The target is RNA polymerase subunit sigma-24 from Candidatus Portnoybacteria, possibly a single domain of it: MDHQEFIKLYDENVTGIYRYILIRVSSKEAAQDLTSEVFLRTWEYIGQSMAARETAVSIQIKSPRAFFYRVAKNLVVDFYREKAKAPISLDELEVQIPDTENNPAERTSLALEMAPVQRALAGLKDDYRDVIIWHYLDDLSVPEIADVLGKSEGAVRVMLHRGLGSARQLIESGK

The starting design is a 65-residue minibinder: SGKFLSPEEEEEQEEEDKKLTPLFDRYFVKGIPTDDPDEIAAIELYREPERWFSSYWRNDLGLDN

Modelled complex:
């Protein structure tokens, strides 16, 4: 029962979750690991809820997608908190550190191949970038996004408005 | 980048957002229409980038029907 329903939820969401995380962390290996962790944590949560006879059906009905994205956002925040503890100068000195041998050409090629939209998204505040990715790339509804963020639907629409306006300016300026 | 806001600019944006949030809740969530020209303009400004971005995004990614 629960394996088949979870596998269906996994199949329906894994691509969007991976896409969101990949855009945020810009590392295929990290994105794969964090994506796996999203689903492992969700599976563990569902198992605990079923043992308590609570809401396994409610999780399937009320918005498993919002739960996946909430976990994904938290993991991205944690990823950057860990990266901040590493020599954060890796981000600032990425070009300056001569240890780029692990795949400097791949990183450069990836950045050059990013769509102009993805580059504009990288220039936005984190929350604006998140709601645009979730809504337009991953097809989360505004109510679902409001659930992820704990905000009103109106507040989410304002965030979309602000983010889209900024993204459009970046794209249309051509800079 | 030149995209971060000064503290004063952030406060102005937050004040505008506080005005827009209840308008969007009334219009988009509750379905309450408006005759106020300023509110109509704000709604159109919201929809204009969304329409542009959705079409542009789909074309750029090859997602058009």
């Amino acid at each position: 029962m629960d394996h088949q329903e979870f596998i269906k939820l996994y199949d329906e969401n894994v691509t969007g979750i991976y896409r969101y995380i990949l855009i945020r962390v810009s590392s295929k290996e990290a994105a794969q690991d964090l994506t796996s962790e999203v689903f492992l944590r969700t599976w563990e949560y569902i198992g605990q809820s079923m043992a308590a006879r609570e809401t396994a059906v409610s999780i399937q009905i009320k918005s498993p997608r919002a739960f996946f994205y909430r976990v994904a956002k938290n993991l991205v925040v944690d990823f950057y908190r860990e990266k901040a503890k590493a020599p954060i100068s890796l981000d600032e000195l990425e070009v300056q550190i001569p240890d780029t041998e692990n795949n400097p050409a791949e990183r450069t090629s990836l950045a050059l191949e990013m769509a102009p939209v993805q580059r504009a998204l990288a220039g936005l505040k984190d929350d604006y970038r998140d709601v645009i990715i979730w809504h337009y790339l991953d097809d989360l509804s505004v109510p679902e996004i409001a659930d992820v963020l704990g905000k009103s639907e109106g507040a989410v629409r304002v965030m979309l408005h602000r983010g889209l306006g900024s993204a459009r300016q970046l794209i249309e300026s051509g800079k | 980048s030149g995209k971060f806001l000064s503290p004063e600019e952030e406060e102005e944006q937050e004040e505008e957002d506080k005005k827009l949030t209840p308008l969007f809740d009334r219009y988009f969530v509750k379905g309450i229409p408006t005759d106020d020209p300023d509110e109509i303009a704000a709604i159109e400004l919201y929809r204009e980038p969304e329409r542009w971005f959705s079409s542009y995004w789909r074309n750029d990614l090859g997602l058009d029907n």

The site is a mostly helical stretch of the target, roughly E113 to K175. The binder's first helix lies near S152 to R162, and its second reaches from R157 to a largely nonpolar patch around V117, L137 and I171. Residues numbered above 100 are the target's, and the rest are the binder's unless stated. All structures and binding outcomes here are computed, not measured.

## Variant 1: T21E

T21 rests against G154 and A155. Does T21E raise predicted binding?

Prediction: It doesn't; binding is flat. E21 also reaches V158, but F24 leaves G154 and D25 loses its hydrogen bond to S152, perhaps cancelling the gain. T21 stays.

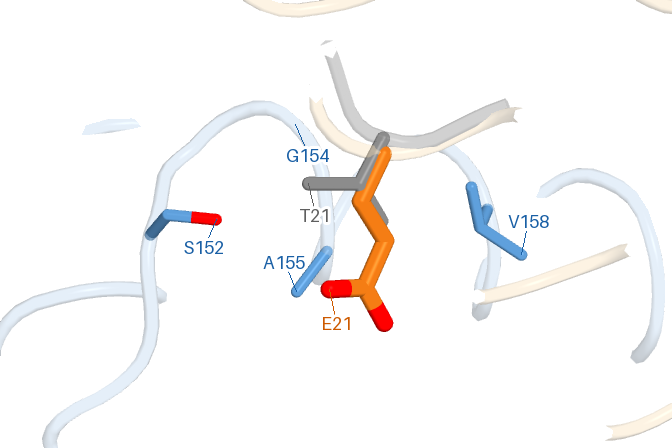
T21E beside S152, G154, A155 and V158, with the old side chain gray, the new one orange and target residues blue. Throughout, dashed lines are the polar contacts of just the one model drawn; the text goes by what most predictions agree on, which may be fewer bonds.

## Variant 2: V29S

V29 touches E153. Is the V29S version expected to bind better than the best design so far?

Prediction: Yes, it's the better binder, and V29S is carried forward. S29 adds a hydrogen bond to E153, although the E48–R168 salt bridge is lost. A hydroxyl probably suits this acidic neighbor better than valine's methyl groups do.

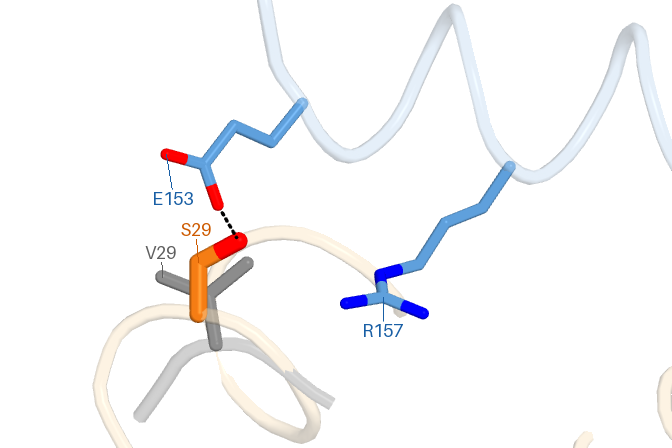
V29S with E153 and R157.

## Variant 3: D25H

D25 hydrogen-bonds to S152 and the backbone of E153 and G154. Does D25H help or harm modelled binding?

Prediction: It harms it greatly, and D25 stays. No reliable complex emerges. A bulky ring may be unable to meet these closely spaced backbone groups.

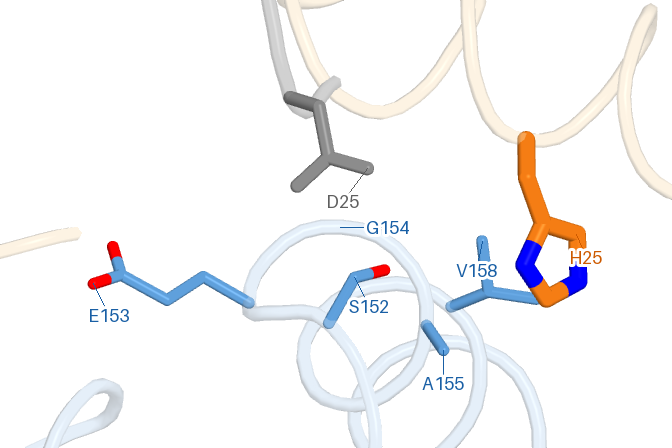
D25H overlaid on the earlier pose, near S152, E153 and G154.

## Variant 4: P49N+D60N

P49 sits against H161 and L164, while D60 grazes P116. Does P49N+D60N increase computed binding?

Prediction: It doesn't; binding is about level, and neither edit is kept. N49 hydrogen-bonds to R168, and N60 has no lasting partner. F24 and L45 gain H161 and the E48 salt bridge returns, but S29 packs less against E153 and L63 leaves L137. These changes may balance out.

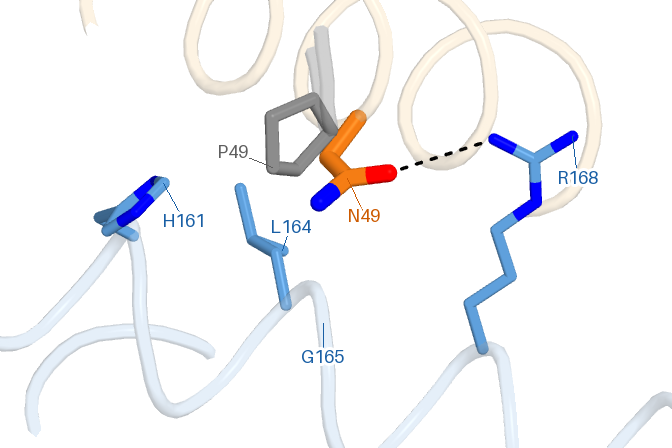
P49N near H161, L164 and R168.

## Variant 5: T21Q

T21 still lies against G154 and A155. Would T21Q make a better binder in the model?

Prediction: No, a poorer one, so T21 remains. Q21 adds V158 and E48 regains R168, but the D25–S152 bond and S29's packing on E153 go. Both longer side chains tried here cost that bond, suggesting crowding, though the contacts don't clearly explain why only glutamine fares worse.

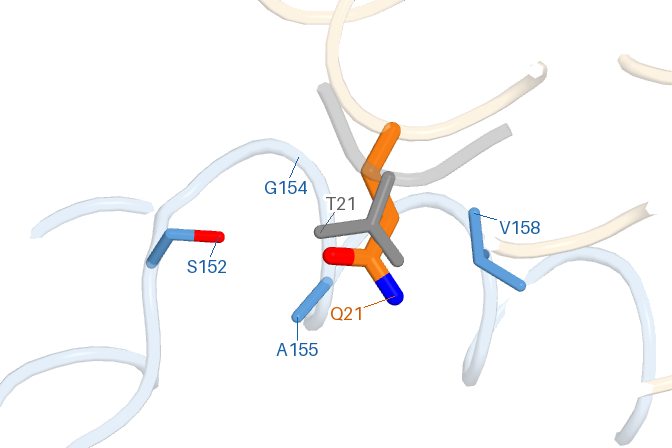
T21Q with S152, G154, A155 and V158.

## Variant 6: F28N

F28 lies against R157. Is F28N expected to help or harm binding?

Prediction: It does great harm and is dropped. N28 hydrogen-bonds to E153 and R157, while S29 loses E153 altogether. An aromatic face against arginine is probably worth more than exposed hydrogen bonds, which must compete with water.

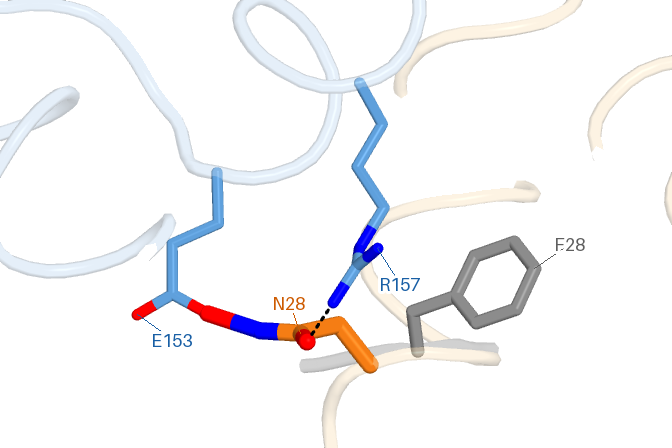
F28N with E153 and R157.

## Variant 7: D17E+Y46F

D17 touches V158 and forms a salt bridge with R162. Y46 hydrogen-bonds to R157 and rests on it and H161. Does D17E+Y46F raise predicted binding?

Prediction: It doesn't; it lowers it sharply, leaving no trustworthy pose, and both edits are discarded. Lengthening the acid could misplace the salt bridge, and phenylalanine lacks tyrosine's hydroxyl. Either or both could be responsible.

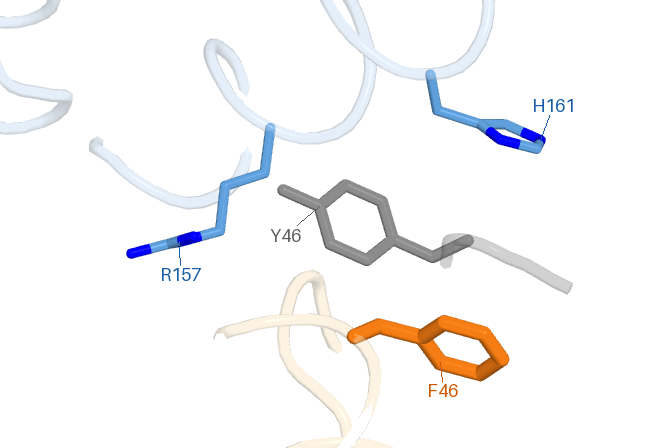
Y46F overlaid on the earlier pose, beside R157 and H161.

## Variant 8: D25G+F53H

D25 bonds to S152 and the E153 and G154 backbone, and F53 nestles against Y136 and L164. Is the D25G+F53H version predicted to outdo the best design so far?

Prediction: No, it's far poorer, with no dependable placement, and neither edit stays. Glycine removes a hydrogen-bonding side chain, and histidine brings polarity to a greasy patch. Their effects cannot be separated.

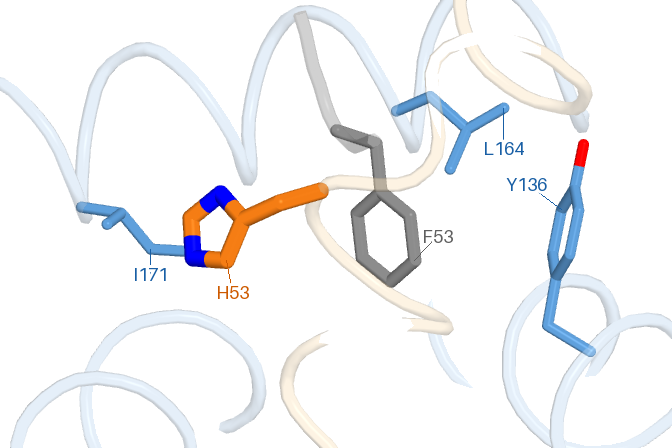
F53H with Y136, L164 and I171.

## Variant 9: P49G

P49 contacts H161 and L164. Does P49G help or harm computed binding?

Prediction: It helps, and P49G is carried forward. G49 only brushes L164, and L63 leaves L137, so the contacts don't explain the gain. Since the earlier variant with asparagine here was level, removing proline may not be the whole reason.

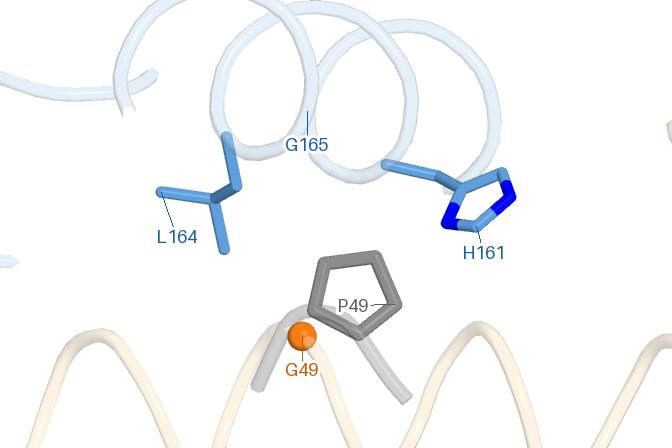
P49G near H161, L164 and G165.

## Variant 10: L63F

L63, in a loop, now has no stable target contact. Does L63F strengthen modelled binding?

Prediction: It doesn't; binding is flat, and L63 stays. F63 reaches the target's I23 and L137, but contacts from a possibly mobile tail may add little.

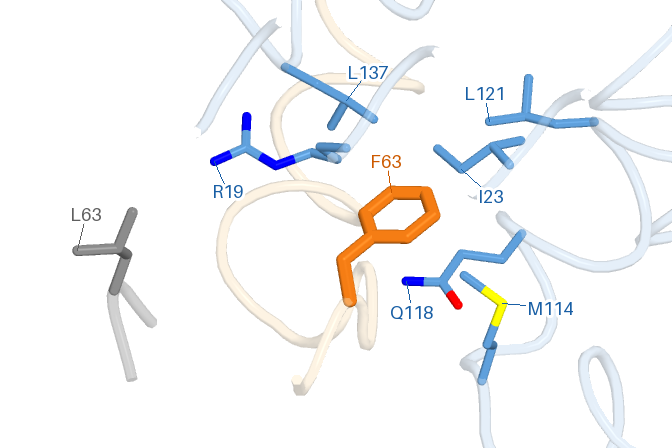
L63F near the target's I23, M114 and L137, with the old binder overlaid on the new pose.

## Variant 11: G2D

G2, in the opening loop, has no steady partner on the target. Is the G2D version expected to bind better?

Prediction: No, they're on par, and G2 stays. D2 finds no partner either, so its charge is probably too remote to matter.

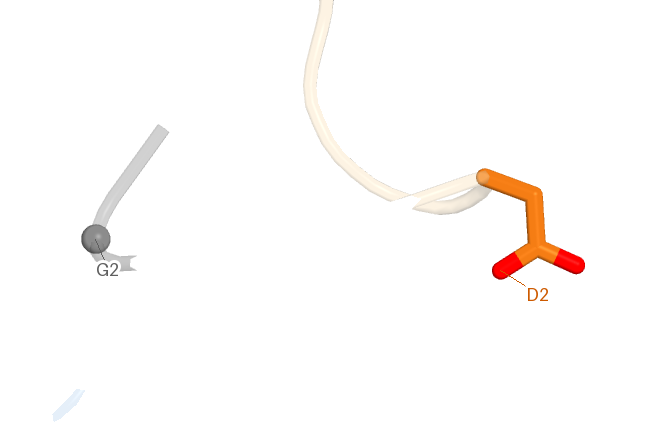
G2D, with the old binder overlaid on the new pose and no target residue close enough to draw.

## Variant 12: S29K

S29 touches and hydrogen-bonds to E153. Does S29K help or harm predicted binding?

Prediction: Neither, really, so S29 is retained. K29 forms a salt bridge with E153. One polar partner for the acid seems about as useful as the other.

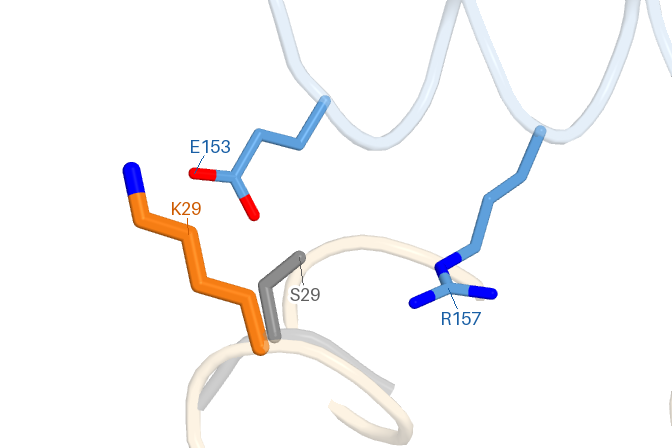
S29K with E153 and R157.

## Variant 13: D35T+L45A

D35, in a loop, makes no lasting target contact, and L45 just grazes H161. Does D35T+L45A raise computed binding?

Prediction: It doesn't; binding barely moves, and neither edit is kept. T35 remains unengaged, A45 still grazes H161, and L61 picks up M114. Both edited positions appear peripheral.

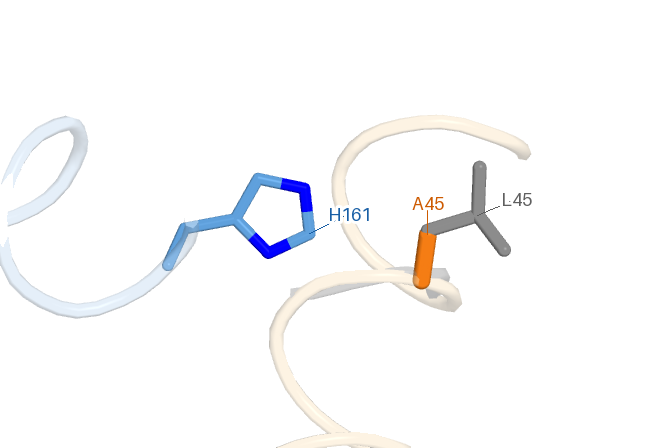
L45A beside H161.

## Variant 14: D25Q+W57L

In the best design so far, D25 only skims E153 and G154, while W57 contacts V117 and L137. Is D25Q+W57L predicted to make a better binder?

Prediction: Yes, it does, and both edits are carried forward. Q25 hydrogen-bonds to the E153 and G154 backbone, and L57 keeps only L137. F24 gains H161, W52 gains A167 and Y56 gains A120. Flexible glutamine may reach the backbone more easily, and leucine may let the second helix settle closer, but neither edit can be credited alone.

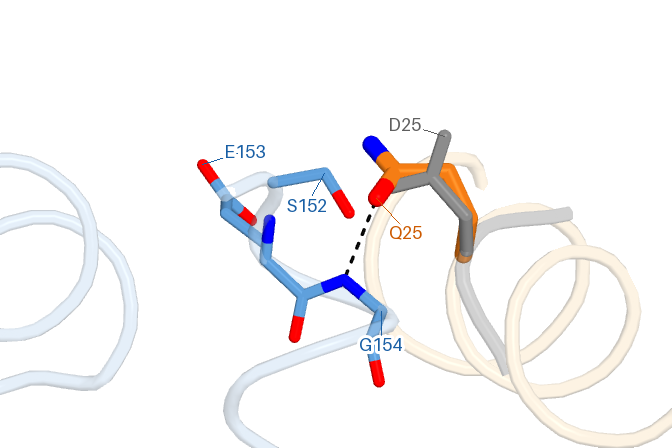
D25Q with S152, E153 and G154.

## Variant 15: E16M+D17N

E16 and D17 both form salt bridges with R162, and D17 also touches V158. Does E16M+D17N help or harm modelled binding?

Prediction: It harms it severely, giving no credible pose, and is dropped. Neutralizing both acids leaves R162 without these charged partners, a likely cause, though neither edit is tested alone.

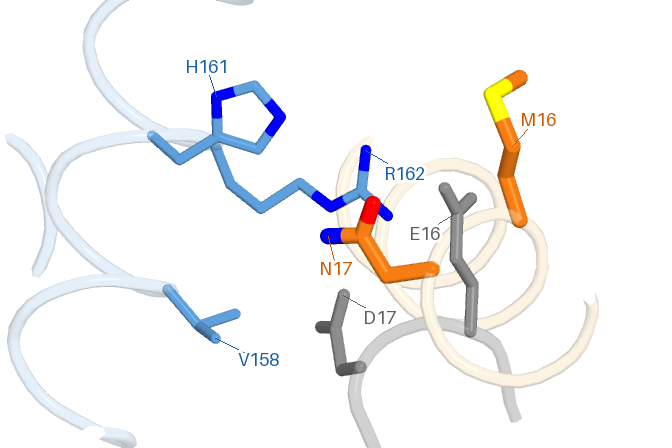
E16M+D17N overlaid on the earlier pose, near V158, H161 and R162.

## Variant 16: L20Y+S29R

L20 lightly touches V158, H161 and R162, and S29 hydrogen-bonds to E153. Does L20Y+S29R raise predicted binding?

Prediction: It doesn't; it lowers it steeply, with no convincing complex, and both edits are rejected. Lysine was tolerated at 29, so positive charge alone is an unlikely cause. Tyrosine may crowd the interface, but arginine could also contribute.

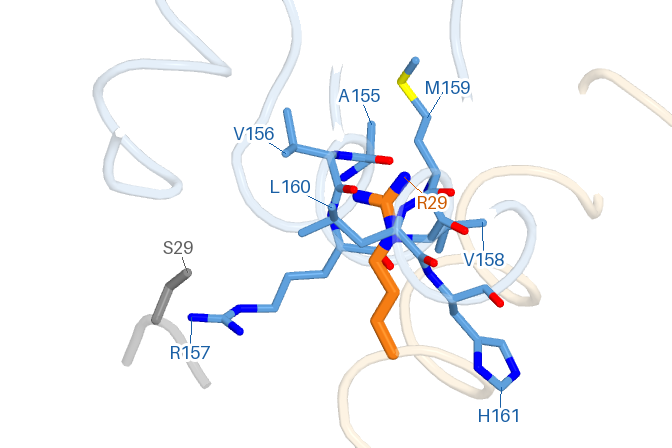
S29R overlaid on the earlier pose, with target residues A155 to H161.

## The resulting design

The best design overall carries D25Q+V29S+P49G+W57L: SGKFLSPEEEEEQEEEDKKLTPLFQRYFSKGIPTDDPDEIAAIELYREGERWFSSYLRNDLGLDN

It is predicted to bind far better than the starting design, and its interface is modelled with confidence.

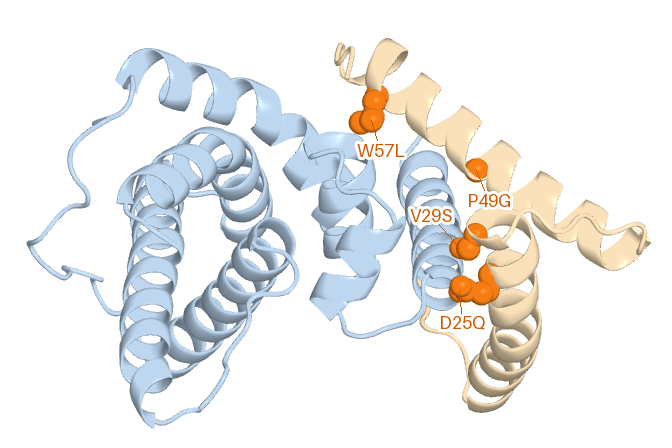
The final complex, with the target pale blue, the binder pale orange and side chains that differ from the start as orange spheres.

## What this target wants

Along the first helix, the predictions favor acids at 16 and 17 facing R162, compact threonine at 21 and an aromatic ring at 28 against R157. They favor a flexible hydrogen-bonding residue such as Q25 for the E153 and G154 backbone, and serine or lysine at 29 for E153.

Along the second helix, they favor glycine at 49, and the best model keeps Y46 on R157 and H161. E48 and E50 meet R168 and Y136, while W52, F53, Y56 and L57 cover the nonpolar surface around A120, Y136, L137, L164 and I171. Support for these residues, apart from G49, comes from modelled contacts or paired edits.

The predictions argue against histidine at 25, glutamine at 21 and asparagine at 28 and, less certainly, against neutralizing the acidic pair or adding bulk at 20. The edits tried in loops offer little, and extra contacts alone do not ensure better predicted binding.